# Two Helices on a Helical Surface: A Minibinder Meets a DUF7832 Protein

Let's begin with the surface our binder covers. It is mostly helical, with a short stretch of loop at one edge, and it mixes a greasy patch with polar and charged neighbours. It belongs to a DUF7832 domain-containing protein from Gammaproteobacteria, and the sequence shown may be only one domain of it. The binder is a 63-residue minibinder that lays two helices across that surface.

Everything you hear today, structures and outcomes alike, is computed; nobody has measured an affinity here.

The target sequence: MMSEVYATVQFGREQDNTQLLGVIVAFLASRDLLDNVLVARHGSAVARLKMQDLKGAEFLTTVLDGELCAEHCNDLGRAFCKANLQGEAGAELAAMVADSQVQDWQLFDELLPKMSQSLRALAAPKRGLKQLAAKVLQFPTRKR

The starting binder: MKKKIRYLFREIFREKLLPVYRKERARLERETGGGDKELENRFDKFFVAIFEFYRELIDELFQ

Here is the predicted structure of the unmutated complex.
């Protein structure tokens, strides 16, 4: 069974979706919504994206080969993509991007509250700054 | 003001820490010949954790 394609990169003045998709992919990375195998395979690129050293559009085109698919996401990421790339919520985000005067990480900051709210509605988000600080200060343990 | 200060601190991280990450990550790859993926992953996670902590601390201080 083929993996569902949520969006394909399109270039051009009338149909350019690179900014919207780049912001979505950057959000997926920042909230750990990407598939674990993908993250392990592309560790440096994912790290750079999380640290805003790589733009989401660059990650999308170079790492994901221009397509954002269900196989790139974990379960929660799949739900997020369906909610925010399809239907009414997707149209709202696309309209915000079309109306925006900024790109890349400034655009990410503009869309972040709405994306975060959407994710909270789909899942139990992390409880606060203390929980995030504890996560950051703990050394991750990983099995091979 | 909060948004401007957040951008300023993000710019400092970009200018000061990211070049170190890029340089030392490339050195790690050369010295191991790209053959130690676990070490690469731990190195990447360390810098990401610093970035995330730095952002969260700044947000807390400048709310």
């Amino acid at each position: 069974m083929m993996s569902e394609v949520y969006a394909t990169v399109q270039f051009g003045r009338e149909q350019d979706n690179t900014q919207l998709l780049g912001v979505i992919v950057a959000f997926l990375a920042s909230r750990d919504l990407l598939d674990n195998v993908l993250v392990a395979r592309h560790g440096s690129a994912v790290a750079r994206l999380k640290m805003q050293d790589l733009k989401g559009a660059e990650f999308l085109t170079t790492v994901l080969d221009g397509e954002l698919c269900a196989e790139h996401c974990n379960d929660l990421g799949r739900a997020f993509c369906k909610a925010n790339l399809q239907g009414e919520a997707g149209a709202e985000l696309a309209a915000m991007v079309a109306d925006s005067q900024v790109q890349d990480w400034q655009l990410f900051d503009e869309l972040l509250p709405k994306m975060s709210q959407s994710l909270r509605a789909l899942a139990a988000p992390k409880r606060g700054l203390k929980q995030l600080a504890a996560k950051v200060l703990q050394f991750p343990t990983r099995k091979r | 003001m909060k948004k401007k200060i957040r951008y300023l601190f993000r710019e400092i991280f970009r200018e000061k820490l990211l070049p170190v990450y890029r340089k030392e990550r490339a050195r790690l790859e050369r010295e191991t010949g790209g053959g130690d993926k676990e070490l690469e992953n731990r190195f990447d996670k360390f810098f990401v954790a610093i970035f995330e902590f730095y952002r969260e601390l700044i947000d807390e201080l400048f709310q």

The centre of the target's surface is Met51. From the binder's first helix, Phe13, Leu18 and Tyr21 pack against it; from the second, Phe47, Val48 and Phe51 do the same. Around that greasy core sit polar contacts. Binder Arg10 forms a salt bridge with target Asp109, and binder Arg22 forms one with target Asp53, though Arg22 also sits near the target's like-charged Arg48. Binder Asp44 hydrogen-bonds to the backbone of target Ser44 and packs on target Ala47.

Each mutant is built on the working design, meaning the best one so far, and is judged against it.

## 1. Asp44→Arg / Lys45→Gln / Phe51→Leu

For the mutant carrying Asp44→Arg/Lys45→Gln/Phe51→Leu, the predicted affinity flag reads down, and by a large margin. The working design stays as it is. All three residues are on helix 2. Asp44 holds target Ser44 and Ala47, Phe51 packs on target Lys50, Met51 and Gln52, and Lys45 has no steady contact. In the mutant, the model cannot settle on a placement for the binder, so there are no new contacts to trust. One possible reason is that Leu offers less bulk than Phe beside Met51, but the three substitutions arrive together and share the blame.

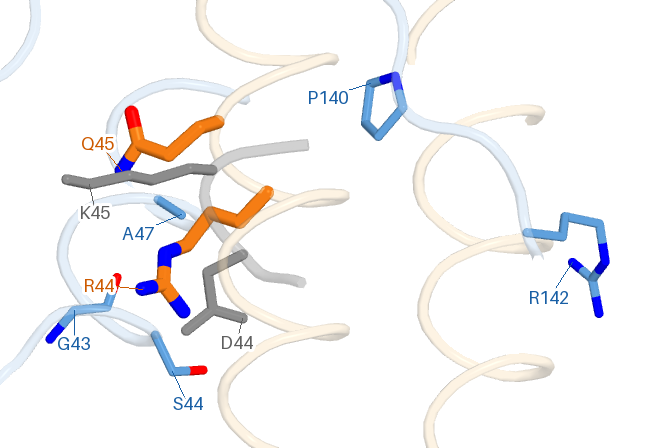
Asp44→Arg and Lys45→Gln in close-up, with the old side chains gray, the new ones orange, and target residues including Gly43, Ser44 and Ala47 in blue. Dashes in these pictures mark polar contacts in a single prediction; the description keeps to bonds found in a majority of the models.

## 2. Tyr21→Phe / Ala49→Asp / Glu52→Asp

Tyr21→Phe/Ala49→Asp/Glu52→Asp in the binder is predicted to weaken binding to the target greatly, so the working design is unchanged. Tyr21, on helix 1, packs on target Met51. On helix 2, Ala49 has no steady contact and Glu52 only grazes target Lys50. Once again the mutant has no dependable predicted placement. Tyr21→Phe removes just a hydroxyl and keeps the aromatic ring, while Ala49→Asp puts a charge where a small nonpolar side chain was. That new charge may be the harder change to absorb, though nothing here separates the three.

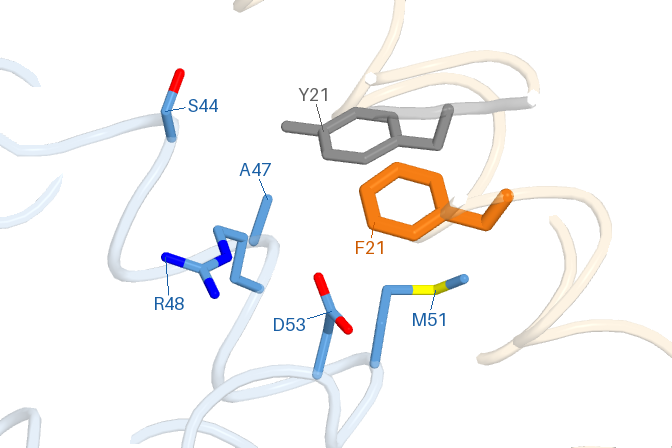
Tyr21→Phe in close-up, with target residues Ser44, Ala47, Arg48, Met51 and Asp53.

## 3. Arg25→Asp / Phe47→Leu / Ala49→His

The engagement of the Arg25→Asp/Phe47→Leu/Ala49→His mutant with the target likely fades, and the predicted drop is large. We keep the working design. Arg25, on helix 1, lightly touches target Ser44. Phe47, on helix 2, packs on target Met51, and Ala49 makes no steady contact. The model gives no trustworthy pose for the mutant, so we can't say what the new side chains do. Leu at 47 is smaller than Phe and has no ring, which may leave Met51 less well covered. Arg25→Asp also reverses a charge, and the result can't be split between them.

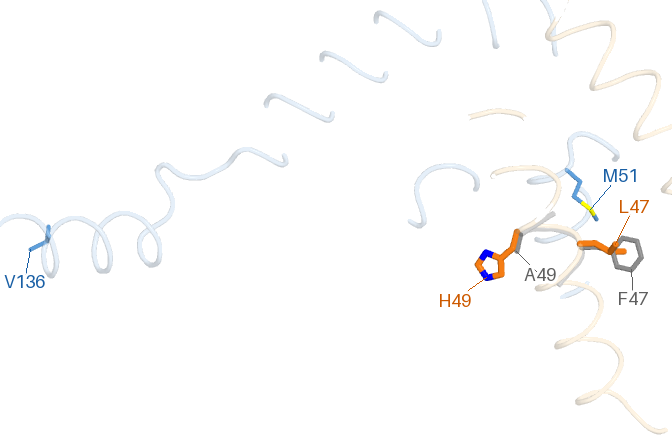
Phe47→Leu and Ala49→His in close-up, with target residues Met51 and Val136.

## 4. Glu52→Gln

Glu52→Gln is predicted to render the binder more potent at binding the target, a plain improvement. The substitution is kept, and this mutant becomes the working design. On helix 2, Glu52 had only grazed target Lys50, and Gln52 makes no steady contact in its place. Elsewhere, binder Arg10 loses its salt bridge with target Asp109. On paper that is a net loss of contacts, so the contacts don't explain the gain.

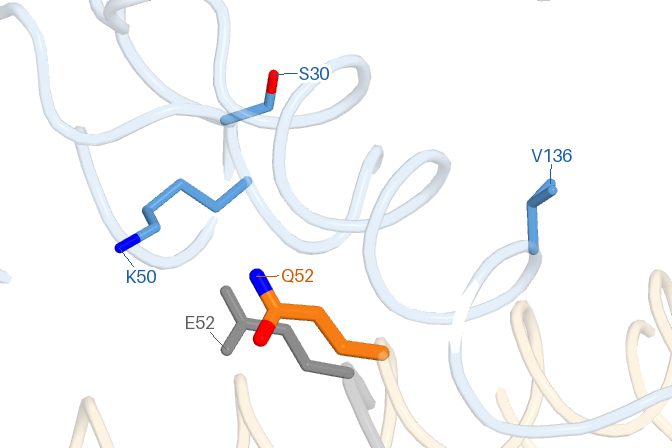
Glu52→Gln in close-up, with target residues Ser30, Lys50 and Val136.

## 5. Arg25→Ile

With Arg25→Ile, binding is predicted to weaken severely, and the working design stands. This is a single substitution, so the result belongs to position 25 alone. In the working design Arg25, on helix 1, packs on target Ser44. With Ile there, the model no longer commits to a pose. Ile is shorter, uncharged and nonpolar, so it may simply suit the polar Ser44 less well than a long, charged Arg.

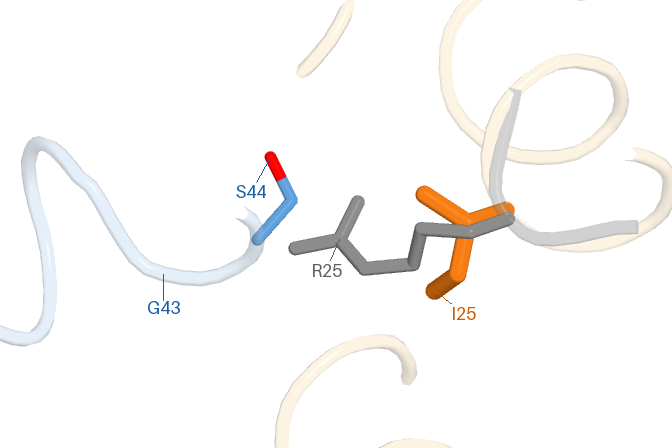
Arg25→Ile in close-up, the variant laid onto the earlier design's pose, with target residues Gly43 and Ser44.

## 6. Leu18→Val / Asp44→Gln / Phe47→Trp

The predicted interface after Leu18→Val/Asp44→Gln/Phe47→Trp is plausibly far less stable, and the mutant is set aside. Leu18, on helix 1, packs on target Met51 and Asp53. On helix 2, Asp44 packs on target Ala47 and Phe47 on Met51. None of the replacements can be followed, because the mutant's placement is uncertain. Trp is aromatic like Phe but considerably larger, so the space beside Met51 may be tight. Leu18→Val trims a side chain and Asp44→Gln removes a charge, and either could matter as much.

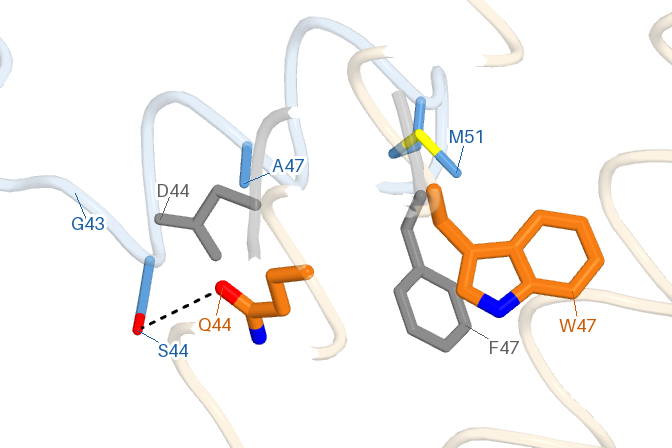
Asp44→Gln and Phe47→Trp in close-up, with target residues Gly43, Ser44, Ala47 and Met51.

## 7. Arg14→His

For the Arg14→His mutant, the predicted affinity flag reads down, by a plain margin. The working design carries on. Arg14 sits on helix 1 without a steady target contact. His14, by contrast, hydrogen-bonds to the backbone of target Met51 and packs on target Gln52. The mutant gains contacts and still ranks worse, so the contacts don't explain this one. It's a useful caution: a new hydrogen bond isn't automatically a better interface.

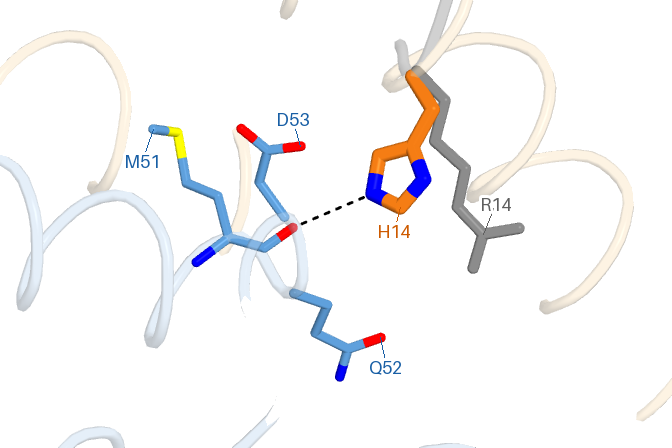
Arg14→His in close-up, with target residues Met51, Gln52 and Asp53.

## 8. Arg14→Ala / Tyr21→Phe / Phe51→Val

Arg14→Ala/Tyr21→Phe/Phe51→Val in the binder is predicted to weaken binding to the target by a large margin. Nothing is carried forward. On helix 1, Arg14 has no steady contact and Tyr21 packs on target Met51. On helix 2, Phe51 packs on target Met51 and Gln52. The mutant's pose is too uncertain to read. Val is much smaller than Phe, so lost bulk beside Met51 is a reasonable suspicion, but the other two substitutions could contribute.

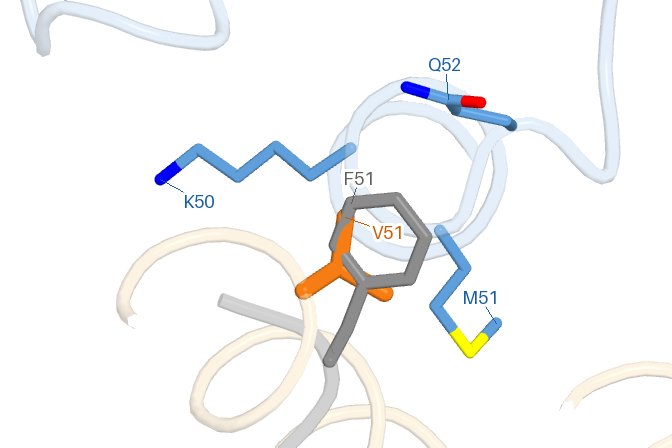
Phe51→Val in close-up, with target residues Lys50, Met51 and Gln52.

## 9. Tyr7→Phe

The Tyr7→Phe mutant's engagement with the target likely fades, a plain loss in the prediction, and the working design holds its place. Tyr7, on helix 1, makes no steady contact, whereas Phe7 packs on target Gln106. Binder Arg10 also regains its salt bridge with target Asp109. Against those gains, binder Arg25 no longer packs on target Ser44. Losing that contact may outweigh the rest, which would agree with how badly Arg25→Ile fares.

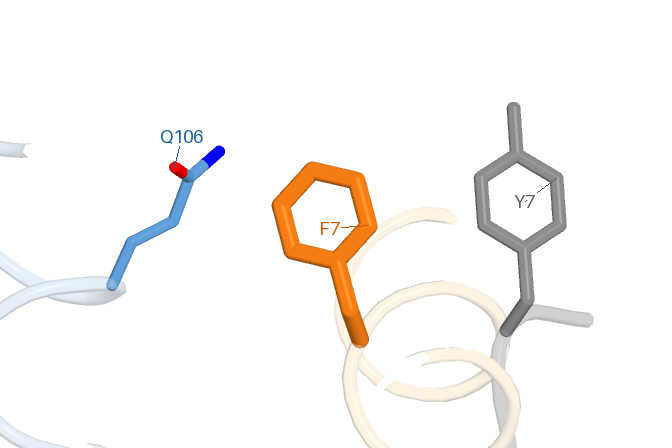
Tyr7→Phe in close-up, the old binder laid onto the new pose, with target residue Gln106.

## 10. Leu39→Ala / Asn41→Ala / Phe43→Leu

Leu39→Ala/Asn41→Ala/Phe43→Leu is predicted to render the binder more potent at binding the target, by a plain margin. All three substitutions are kept, and the mutant becomes the working design. They sit near the start of helix 2, and none of these positions has a steady target contact before or after. The contacts therefore don't explain the gain, and since the three come together, we can't say which of them helps.

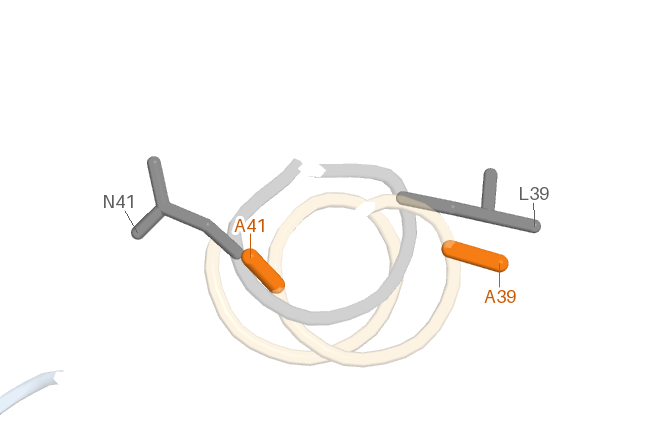
Leu39→Ala and Asn41→Ala in close-up, with no target residue close enough to be drawn.

## 11. Leu18→Tyr / Phe47→Val / Gln52→Asn

With Leu18→Tyr/Phe47→Val/Gln52→Asn, binding is predicted to weaken greatly, and the working design remains. This time the pose can be read. On helix 1, Leu18 packs on target Met51 and Asp53; Tyr18 keeps both, adds target Gln52, and hydrogen-bonds to the backbone of Met51. On helix 2, Val47 still packs on Met51, as Phe47 did. But binder Gln52 had a hydrogen bond to the backbone of target Ser30, and Asn52 has no steady contact. Binder Phe13 also comes off Met51. Asn is shorter than Gln and may not reach Ser30, though that is only one candidate among three substitutions.

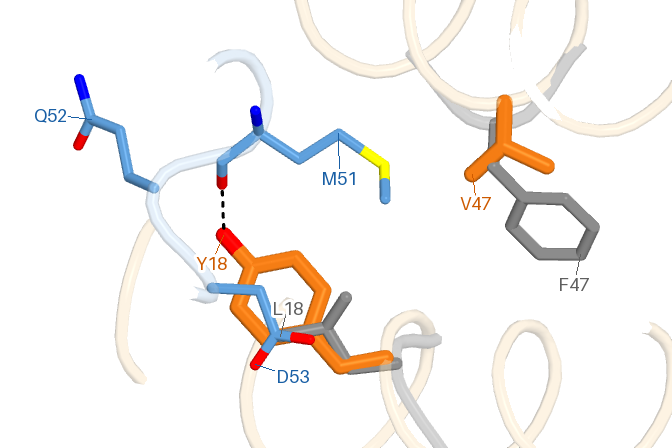
Leu18→Tyr and Phe47→Val in close-up, the old binder laid onto the new pose, with target residues Met51, Gln52 and Asp53.

## 12. Arg6→Pro / Phe13→Ser / Arg22→Lys

The predicted interface after Arg6→Pro/Phe13→Ser/Arg22→Lys is plausibly far less stable, so the mutant is dropped. All three positions are on helix 1. Arg6 packs on target Asp109, Phe13 packs on target Met51, and Arg22 forms a salt bridge with target Asp53. The model finds no reliable placement for the mutant. Ser is small and polar where Phe is large and greasy, a poor exchange beside Met51, perhaps. Still, this combination doesn't isolate it.

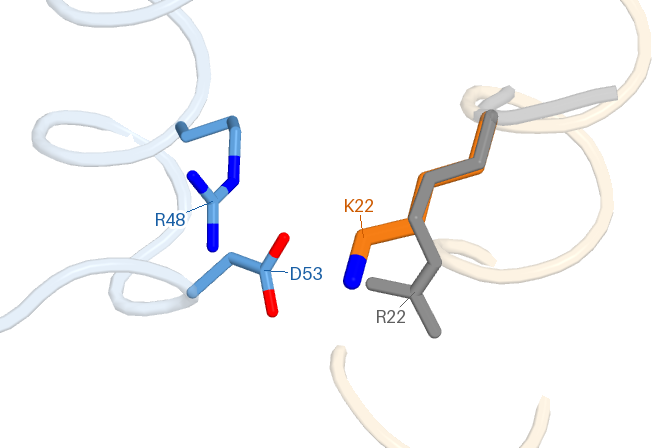
Arg22→Lys in close-up, the variant laid onto the earlier design's pose, with target residues Arg48 and Asp53.

## 13. Arg10→Leu

For the Arg10→Leu mutant, the predicted affinity flag reads down, a plain drop, and the working design stays. Arg10, on helix 1, lightly touches target Gln52 and Trp105. Leu10 makes no steady contact, although binder Tyr7 now packs on target Gln106. Leu has neither charge nor hydrogen-bonding groups in its side chain, so it may suit this polar edge poorly. As a single substitution, it ties the loss to position 10.

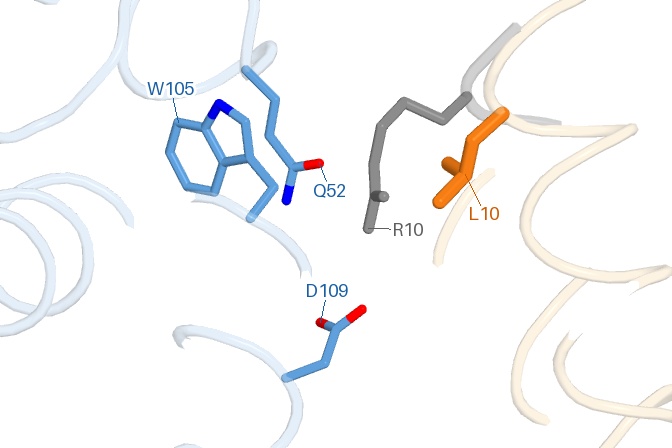
Arg10→Leu in close-up, with target residues Gln52, Trp105 and Asp109.

## 14. Tyr7→Phe / Tyr54→Gly / Leu61→Ser

Tyr7→Phe/Tyr54→Gly/Leu61→Ser in the binder is predicted to strengthen binding to the target, by a plain margin. All three are carried forward in the new working design. Position 7 is on helix 1, and 54 and 61 are on helix 2. None has a steady target contact before or after, so the contacts offer no explanation. Tyr7→Phe alone ranked worse in an earlier working design. Here it comes with two partners on a changed background, so we can't credit it with the gain.

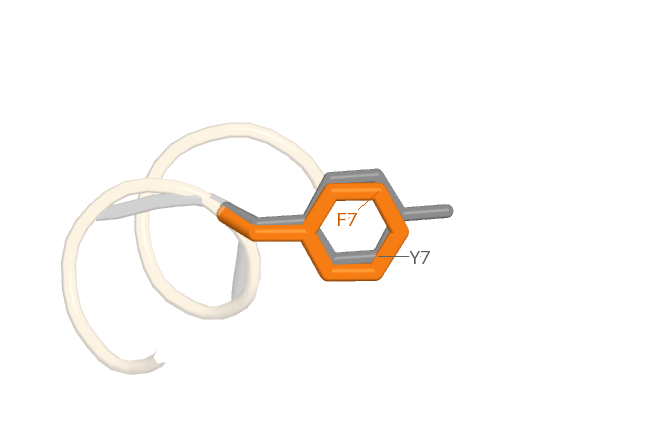
Tyr7→Phe in close-up, with no target residue close enough to be drawn.

## 15. Leu8→Lys / Arg10→Leu / Val20→Ser

The Leu8→Lys/Arg10→Leu/Val20→Ser mutant's engagement with the target likely fades, and sharply. The working design is kept. All three are on helix 1. Arg10 now hydrogen-bonds to target Gln52 and packs on it and on Trp105, and Leu10 loses all of that. Neither Leu8 nor Val20 has a steady contact, before or after. Binder Arg6 also leaves target Asp109, while binder Asp59 comes near that same negative charge and binder Arg22 near target Arg48. Binder Ser61 does gain packing on target Leu112. The like charges may add to the cost, but Arg10→Leu was already unfavourable on its own.

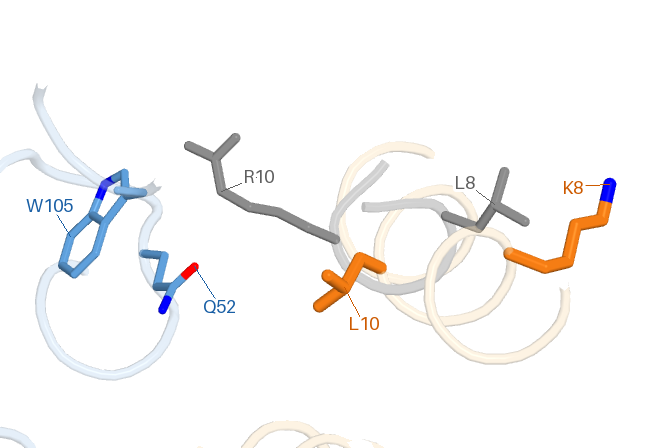
Arg10→Leu and Leu8→Lys in close-up, with target residues Gln52 and Trp105.

## 16. Arg10→Lys / Phe47→Ser / Asp59→Asn

Arg10→Lys/Phe47→Ser/Asp59→Asn is predicted to render the binder far less potent at binding the target, and we don't carry it forward. Arg10, on helix 1, holds target Gln52 and Trp105. On helix 2, Phe47 packs on target Met51 and Asp59 brushes target Leu112. No firm pose emerges for the mutant. Small, polar Ser probably makes a poor partner for Met51, but the effect of each substitution stays hidden.

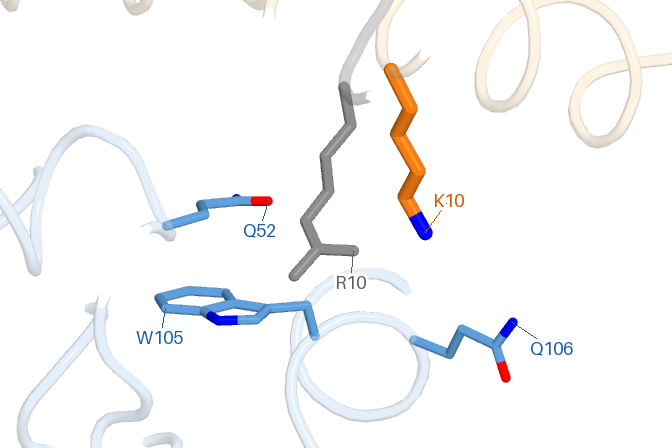
Arg10→Lys in close-up, with target residues Gln52, Trp105 and Gln106.

## 17. Arg10→Lys / Arg25→Tyr / Asp44→Arg

With Arg10→Lys/Arg25→Tyr/Asp44→Arg, binding is predicted to weaken by a large margin, and the working design is untouched. The pose is readable. On helix 1, Lys10 gives up target Gln52 and Trp105 for a salt bridge with target Asp109, and Tyr25 only skims target Ser44, where Arg25 had packed. On helix 2, Arg44 packs on target Gly43, Ser44 and Ala47, more than Asp44 managed with Ala47 alone. Added contact doesn't rescue the mutant; the reversed charge at position 44 may be part of the problem.

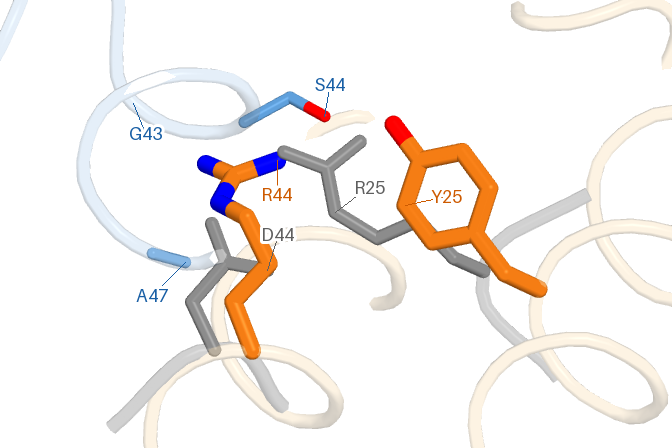
Asp44→Arg and Arg25→Tyr in close-up, with target residues Gly43, Ser44 and Ala47.

## 18. Arg6→Trp / Arg22→Lys / Asp59→Glu

The predicted interface after Arg6→Trp/Arg22→Lys/Asp59→Glu is plausibly much less stable, and the mutant is left behind. On helix 1, Arg6 packs on target Asp109, but Trp6 has no steady contact. Lys22 keeps the salt bridge with target Asp53 while sitting near the like charge of target Arg48. On helix 2, Asp59 brushes target Leu112 and Glu59 does not. Trp lacks Arg's positive charge, which may matter next to Asp109, though the three substitutions remain entangled.

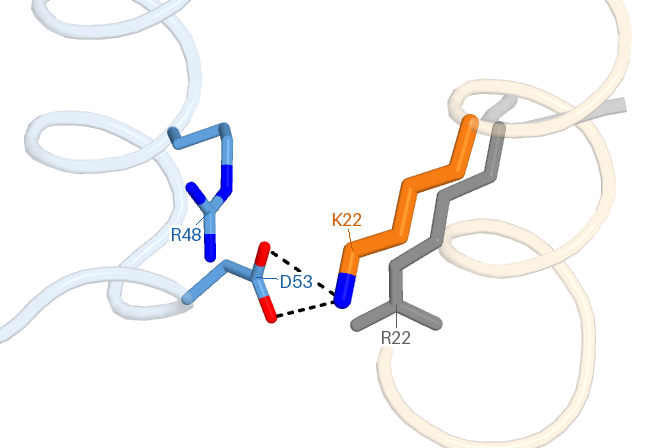
Arg22→Lys in close-up, with target residues Arg48 and Asp53.

## 19. Phe47→Ala / Phe51→Ala / Gln52→Phe

For the Phe47→Ala/Phe51→Ala/Gln52→Phe mutant, the predicted affinity flag reads down, with a large drop. The working design stays. All three are on helix 2. Phe47 packs on target Met51, Phe51 on target Lys50, Met51 and Gln52, and binder Gln52 grazes target Ser30 and Lys50. The mutant has no pose we can rely on. Two Ala residues remove two aromatic rings from around Met51, a likely cost, while the new Phe52 muddies the account.

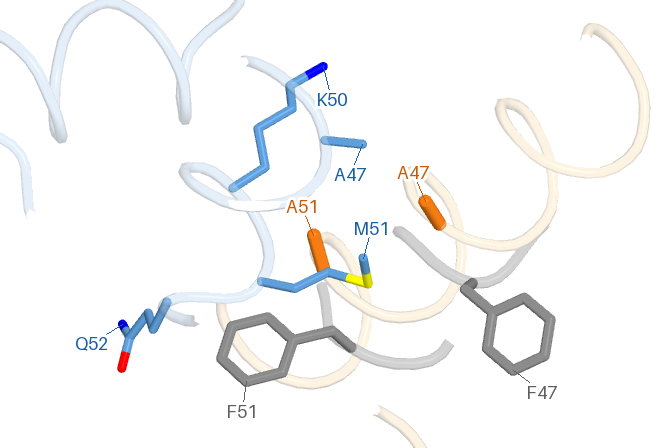
Phe51→Ala and Phe47→Ala in close-up, the variant laid onto the earlier design's pose, with target residues Ala47, Lys50, Met51 and Gln52.

## The best design

The best design overall is the mutant from trial 14, predicted to bind far better than the starting binder. It carries Tyr7→Phe, Leu39→Ala, Asn41→Ala, Phe43→Leu, Glu52→Gln, Tyr54→Gly and Leu61→Ser.

Its sequence: MKKKIRFLFREIFREKLLPVYRKERARLERETGGGDKEAEARLDKFFVAIFQFGRELIDESFQ

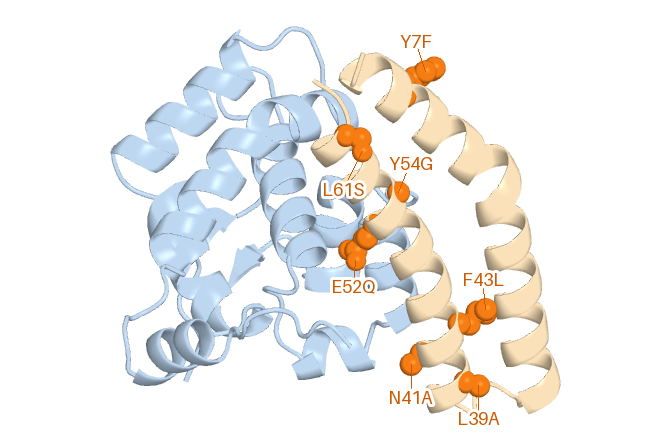
The whole final complex, target pale blue and binder pale orange, with the side chains that differ from the start as orange spheres.

## What this target wants from a binder

The predictions favor a greasy, largely aromatic cluster around target Met51: Phe13, Leu18, Tyr21, Phe47, Val48 and Phe51. At 47, Leu, Trp, Val, Ser and Ala all sit in mutants that rank far worse, and at 51 so do Leu, Val and Ala. Phe looks the safe choice at both, though each of those mutants carries other substitutions. The same doubt covers 13, 18 and 21, and Val48 is never varied.

Around that core, the predictions favor long, positively charged side chains. The clearest case is Arg25 beside target Ser44, where Ile alone is very costly. Arg10, near target Gln52 and Trp105, is next, since Leu alone is unfavourable. Arg6 by Asp109 and Arg22 by Asp53 look worth keeping, on evidence from combinations only. Arg55 also forms a salt bridge with Asp109 in the best design, but is untested. Asp44 seems to prefer staying Asp: Arg and Gln both appear only in losing combinations.

At 52, Gln is favored over Glu, while Asn and Phe appear only in combinations that do worse. The other gains come from positions without steady target contacts, for reasons the contacts don't show. So avoid shrinking the aromatic cluster or giving up Arg25 or Arg10, and don't take an extra contact as proof of progress: Arg14→His gains two and is still predicted to bind less well.